# Mutating a nanobody against a bacterial histidine kinase

Methionine was the most distinctive residue of the site, lying among acidic side chains on a largely helical surface. The target was a putative bacterial CheA signal transduction histidine kinase, possibly a single domain of it.

Target: MGARSDLDSTFDYEIVDEFLEHYSMMVDSMDIMIIDLSKPNMYEQSIDELFRVFHNIKSASSYLKISQMAKLAAFVEDALENIRTNHSSANEETINWLLEISDMFNAWKNDLTLDKELSRIKFSLLKLPDLENN

Starting nanobody: QVQLVESGGGSVQAGGSLRLSCAASGVTFSDYRMGWFRQAPGKQREFVAAISSSGGSAYYADSVKGRFTITRDNAKNTMYLQMDSLKPEDTAVYYCNAFGLVGRRGLEFYWGQGTQVTVSS

Predicted starting complex, target first:
């Protein structure tokens, strides 16, 4: 039984549909925000947008009991808070790490859309990038 | 009330060009990132292009790079998608999208109703 079917068996289909629509839009927009972290004039807007994206994903996935998604979103949210408080732009290593994070959330989007088993978290994503070259 | 209204869709032969427009009202247009998504019959909605709030950065799906150009005119509250070298696989309903932070409300997304693009071989 796939991940979408598991959600539909536990929650109202309307709640699951709204989650997937909002989740898909956040994931589809994520790379744009990530790339702009390297641009000083876009940094503050983009870091705040990304923090809100992962906060929303964490909250929604926790409610729907998608525990891997909620844990990774929380991990990224914490990393973004550290970046926001200690830097005024993101270095290339941080950008590349966030793009790999985006790839993971895109994989989960595809898994849910195609009713597949959720992909396993790529272990390398759980190692924070070197932020010091900012 | 926020409204996004697409225009410029239509039918064209392969190799042709179309220019889509998205006019926005009810928002401070310059505060929002803008984008285009499309949905072909029987397929999922897919990302096409996006442009930063200032217009300084543009982003494209691999399938349209080099053929499509997104621009915006913040003075006219309008975003454009120039579509060149059109292929039958570009046939879809094209949706304009705005997203960004709005005050204390958090992250907001707005959609237009869509405009049909049909490319015949």
């Amino acid at each position: 039984m796939g991940a979408r079917s598991d959600l539909d068996s536990t929650f109202d289909y309307e709640i699951v549909d709204e989650f997937l629509e909002h989740y898909s839009m956040m994931v589809d927009s994520m790379d744009i925000m990530i790339i702009d972290l390297s641009k000083p004039n876009m940094y503050e807007q983009s870091i705040d947008e990304l923090f809100r994206v992962f906060h929303n994903i964490k909250s929604a996935s926790s409610y729907l009991k998608i525990s891997q998604m909620a844990k990774l979103a929380a991990f990224v949210e914490d990393a973004l808070e550290n970046i926001r408080t200690n830097h005024s732009s993101a270095n290339e290593e941080t950008i590349n790490w966030l793009l790999e994070i985006s790839d993971m959330f895109n994989a989960w989007k595809n898994d849910l859309t195609l009713d597949k088993e959720l992909s396993r978290i790529k272990f390398s994503l759980l190692k924070l990038p070197d932020l010091e070259n900012n | 009330q926020v409204q996004l209204v697409e225009s410029g869709g239509g039918s064209v032969q392969a190799g042709g060009s179309l220019r889509l427009s998205c006019a926005a009202s009810g928002v401070t247009f310059s505060d929002y990132r803008m984008g285009w998504f499309r949905q072909a019959p029987g397929k999922q909605r897919e990302f096409v292009a996006a442009i930063s709030s200032s217009g300084g950065s543009a982003y494209y799906a691999d399938s349209v790079k080099g053929r499509f150009t997104i621009t915006r005119d913040n003075a006219k509250n309008t975003m454009y998608l120039q579509m060149d070298s059109l292929k039958p696989e570009d046939t879809a309903v094209y949706y304009c999208n705005a997203f960004g932070l709005v005050g204390r409300r958090g992250l907001e997304f707005y959609w237009g109703q869509g405009t049909q693009v049909t490319v015949s071989s």

Every structure and every verdict on binding was a computational prediction, not a measurement. Numbering runs sequentially along each chain, without an antibody scheme. All mutations were in the nanobody, and each design was built from and compared with the running best.

## Design 1: Ser52Lys and Ser57Gln

In CDR2, Ser52 grazed target Met42, and Ser57 hydrogen-bonded to target Lys39. The pair was strongly disfavored by the calculation. No reliable pose emerged, perhaps because longer side chains crowded this edge.

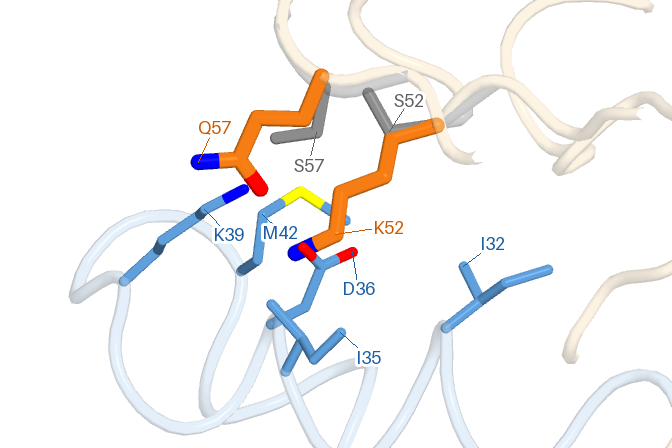
Ser52Lys and Ser57Gln on the earlier pose near target Lys39 and Met42, with old side chains gray, new ones orange and target residues blue. In every panel, a dashed line is a polar contact in that particular model; only those that persist from model to model count as bonds in the text.

## Design 2: Arg104Lys and Gly106Asp

In CDR3, Arg104 had no lasting contact, and Gly106 brushed target Arg52. Computed binding went up, and both mutations entered the running best.

Asp106 hydrogen-bonded to target Asn56, while Lys104 only grazed target Arg52. A carboxylate suits an amide partner, so the new bond plausibly helped, though neither mutation was tested alone. Elsewhere, nanobody Ser57 took over from Tyr59 in bonding to target Asp36, and the backbone of nanobody Asp31 bonded to target Gln45.

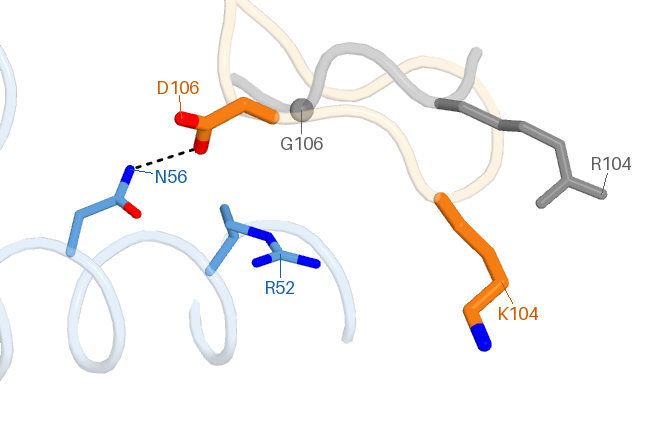
Arg104Lys and Gly106Asp with target Arg52 and Asn56.

## Design 3: Asp106Asn and Phe109Asn

Asp106 bonded to target Asn56, and Phe109, also in CDR3, rested on target His22, Met25 and Met26. Predicted binding was greatly reduced, with no dependable pose. Asn106 could in principle still hydrogen-bond, so losing the ring over the methionines was the likelier cause.

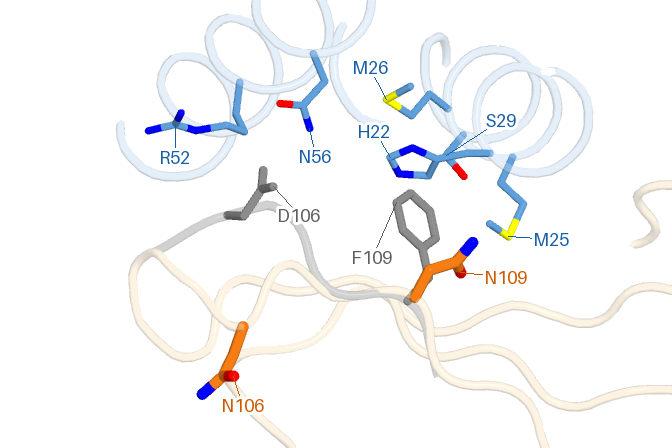
Asp106Asn and Phe109Asn on the earlier pose near target Met25, Met26 and Asn56.

## Design 4: Asp31Trp and Phe109Leu

Asp31 in CDR1 reached target Gln45 through its backbone, while Phe109 covered the target's methionine pair. Computed binding fell sharply, and the complex could not be modelled with confidence. Leucine may have covered too little surface, although the bulky tryptophan could also have interfered.

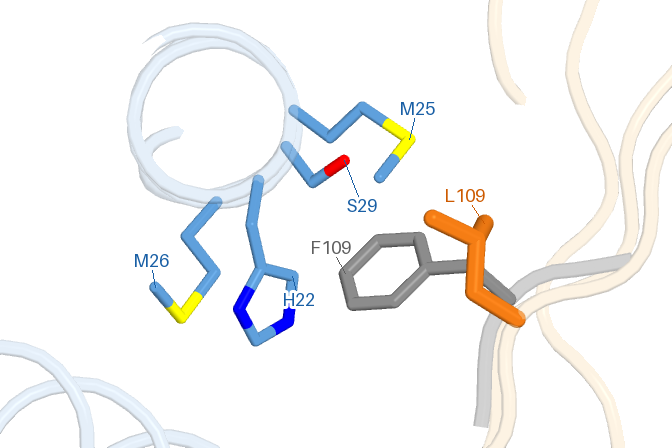
Phe109Leu on the earlier pose near target His22, Met25 and Met26.

## Design 5: Ile51Tyr and Leu107Ser

Ile51 in CDR2 lightly touched target Ile32, and Leu107 in CDR3 lay against target Met26, Arg52 and Val53. The calculation heavily disfavored the changes and gave no trustworthy pose. Serine probably left a nonpolar patch uncovered, and tyrosine may have disturbed the nanobody's own packing.

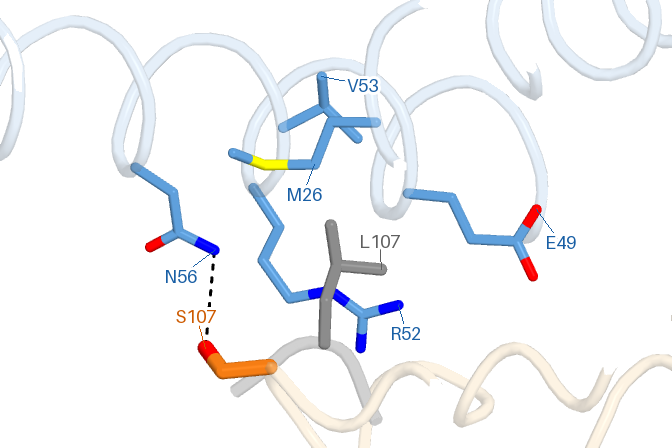
Leu107Ser with target Met26, Arg52 and Val53.

## Design 6: Arg33Lys and Leu107Glu

Arg33 in CDR1 formed salt bridges with target Asp36 and Glu49, bonded to Ser46 and leaned on Ile32 and Met33. Leu107 covered target Met26 and Val53. The mutations were predicted to diminish binding greatly, and the pose was uncertain. Lysine keeps the charge but lacks arginine's broad hydrogen-bonding group, while glutamate brings charge to a greasy patch. Either could have been costly.

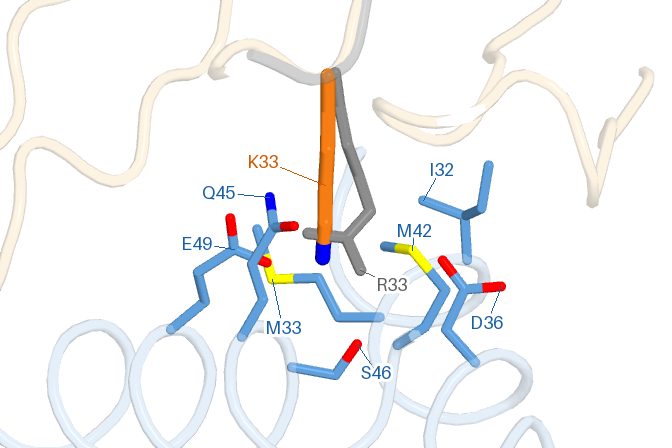
Arg33Lys on the earlier pose near target Asp36, Ser46 and Glu49.

## Design 7: Phe99Gln and Leu107Arg

Phe99 in CDR3 sat on target Ser29, Ile32 and Met33, and Leu107 on target Met26, Arg52 and Val53. Computed binding dropped steeply, leaving no credible pose. Both replacements were polar, which probably suited these largely nonpolar surfaces poorly.

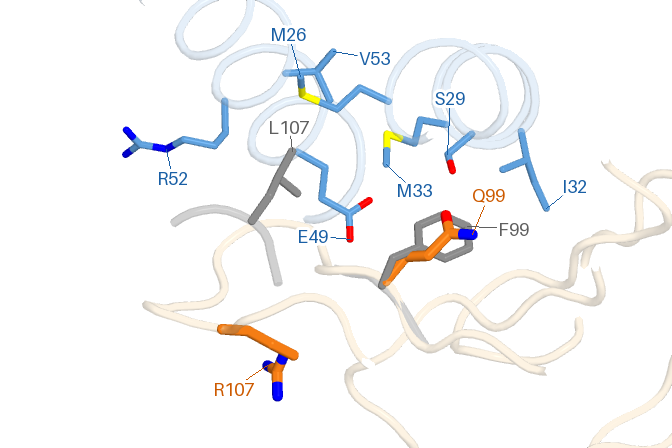
Phe99Gln and Leu107Arg on the earlier pose near target Met26, Met33 and Val53.

## Design 8: Leu101Met and Phe109Ile

Leu101 in CDR3 lay along target Asp48, Glu49 and Arg52, while Phe109 spanned target His22, Met25 and Met26. Predicted binding was much reduced.

Met101 kept the leucine's partners, but Ile109 reached only target Met25. That shrinkage suggested a need for the broad ring, though contacts also shifted in CDR1 and CDR2.

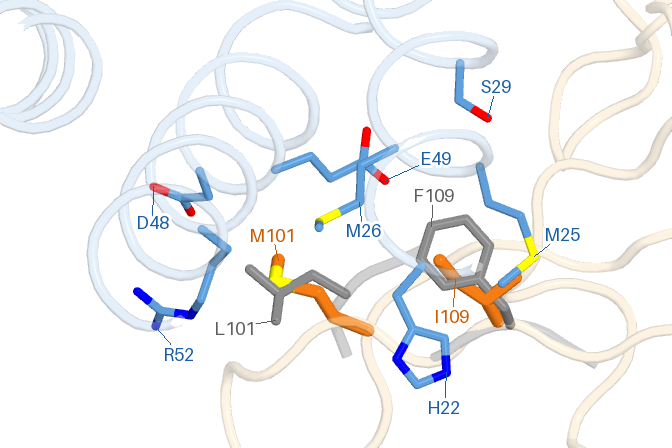
Leu101Met and Phe109Ile with target His22, Met25, Met26 and Glu49.

## Design 9: Ser53Gly and Phe109Leu

Ser53 in CDR2 hydrogen-bonded to target Gln45, and Phe109 lay over the target's methionine pair. The calculation strongly disfavored this combination, yielding no reliable pose. Leu109 had now fared badly with two different partners, casting suspicion on it, although glycine also removed a hydroxyl group.

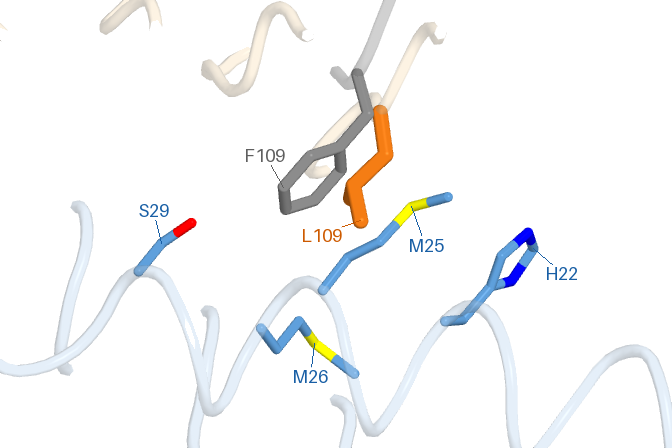
Phe109Leu with target His22, Met25 and Met26.

## Design 10: Phe99Tyr and Phe109Ser

Phe99 contacted target Ser29, Ile32 and Met33, and Phe109 contacted target His22, Met25 and Met26. Computed binding went far down, without a convincing pose. Losing the ring at 109 may have been enough, so tolerance for tyrosine at 99 remained unknown.

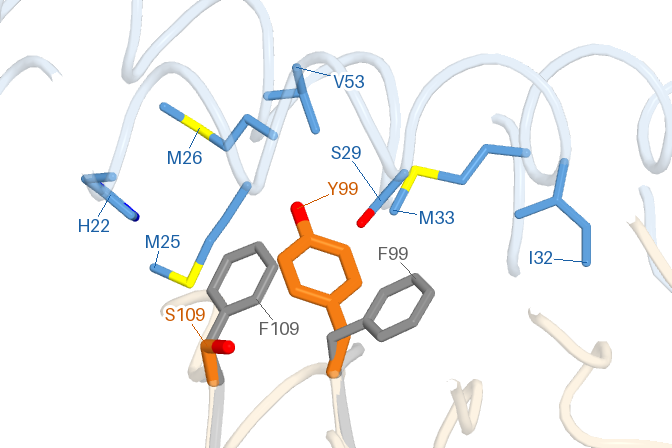
Phe99Tyr and Phe109Ser on the earlier pose near target Met25, Met26 and Met33.

## Design 11: Ser57Arg and Asp106Phe

Ser57 hydrogen-bonded to target Asp36 and Lys39, and Asp106 to target Asn56. Predicted binding was reduced.

Arg57 made a salt bridge with target Asp36 but pressed against the like-charged Lys39, while Phe106 found no steady partner. Repulsion and the lost bond to target Asn56 may have outweighed the bridge.

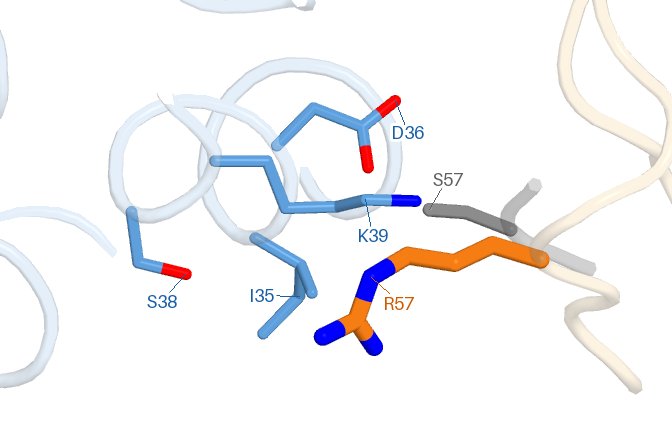
Ser57Arg with target Asp36 and Lys39.

## Design 12: Phe99Ala and Leu107Phe

Phe99 covered target Ile32 and Met33, while Leu107 nestled against target Met26 and Val53. The pair was predicted to diminish binding severely, and no pose was dependable. Alanine probably left a gap, and phenylalanine may have been too large for the leucine's place.

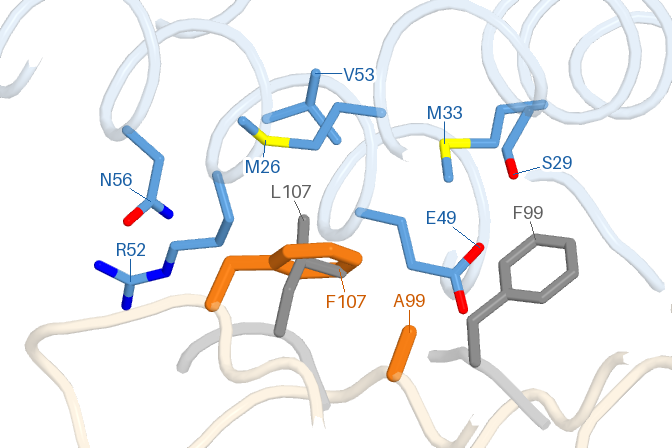
Phe99Ala and Leu107Phe with target Met26, Met33 and Val53.

## Design 13: Leu107Phe and Phe109Pro

Leu107 and Phe109 both touched target Met26. Computed binding fell a long way, with the pose unresolved. A ring at 107 apparently could not make up for one lost at 109, and proline may have distorted the loop.

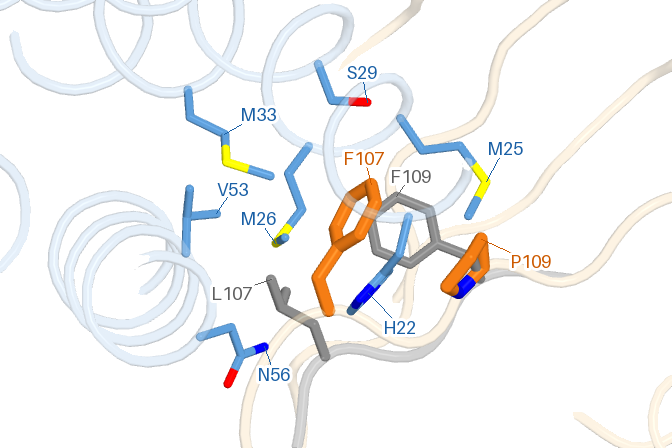
Leu107Phe and Phe109Pro on the earlier pose near target Met25, Met26 and Val53.

## Design 14: Ser54Asn and Ser57Lys

In CDR2, Ser54 skimmed target Asn41 and Met42, and Ser57 bonded to target Asp36 and Lys39. The calculation strongly disfavored the pair.

Asn54 made no lasting contact, and Lys57 lay against target Lys39 without the serine's hydrogen bonds. As in designs 1 and 11, a long side chain seemed a poor substitute for the small hydroxyl.

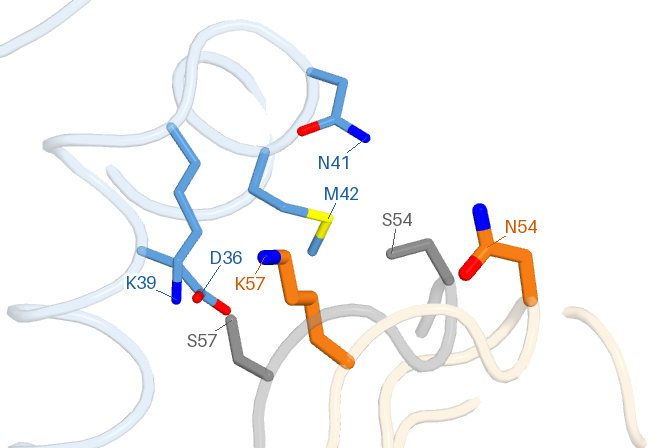
Ser54Asn and Ser57Lys with target Asp36, Lys39, Asn41 and Met42.

## Design 15: Gly56Val and Tyr59Lys

In CDR2, Gly56 grazed target Lys39, while Tyr59 hydrogen-bonded to target Asp31 and rested on it and Ile32. The mutations were predicted to boost binding greatly, and both were kept.

Val56 packed against target Lys39, presumably along its hydrocarbon stem. Lys59 retained the tyrosine's packing partners and formed a salt bridge with target Asp31. Nanobody Arg33 also regained packing on target Glu49, and framework Phe37 reached target Met25. Added surface and complementary charge could both have helped, but their shares were not separable.

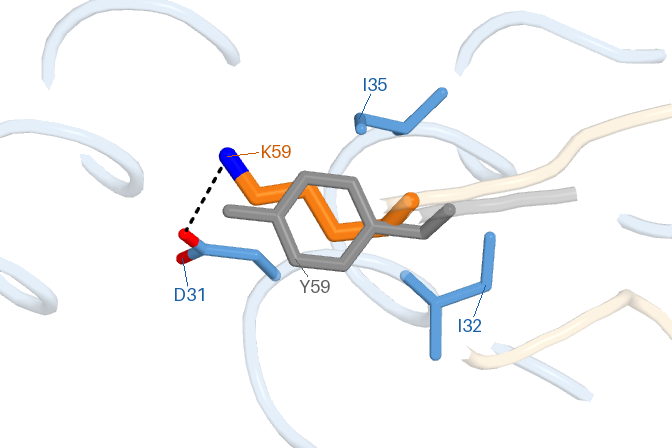
Tyr59Lys with target Asp31, Ile32 and Ile35.

## What the predictions favored

Design 15 was the overall best, carrying Gly56Val, Tyr59Lys, Arg104Lys and Gly106Asp. Its interface was modelled confidently, and its predicted binding far exceeded that of the start.

Final nanobody: QVQLVESGGGSVQAGGSLRLSCAASGVTFSDYRMGWFRQAPGKQREFVAAISSSGVSAKYADSVKGRFTITRDNAKNTMYLQMDSLKPEDTAVYYCNAFGLVGKRDLEFYWGQGTQVTVSS

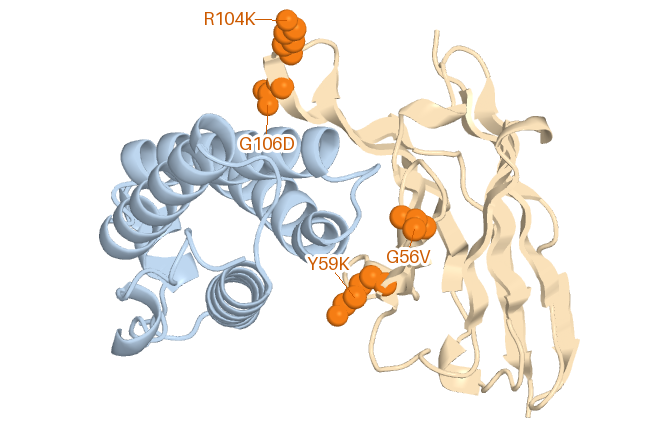
The final complex, with the target pale blue, the nanobody pale orange and side chains that differ from the start as orange spheres.

The predictions favored a hydrophobic center, with nanobody Phe99 on target Ile32 and Met33, Leu107 on target Met26 and Val53, and Phe109 on target His22, Met25 and Met26. Framework Phe37 and Trp111, never varied, also covered target Met25.

Around this center they favored matched charges and hydrogen bonds: nanobody Arg33 with target Asp36 and Glu49, Lys59 with target Asp31, a small Ser57 with target Asp36, and Asp106 with target Asn56. A compact nonpolar Val56 sat against target Lys39.

Because mutations came in pairs, each preference remained an inference. The calculations argued against long or positive side chains at nanobody position 57, polar or bulkier replacements for Leu107, and giving up the phenylalanine at 99 or, most consistently, at 109.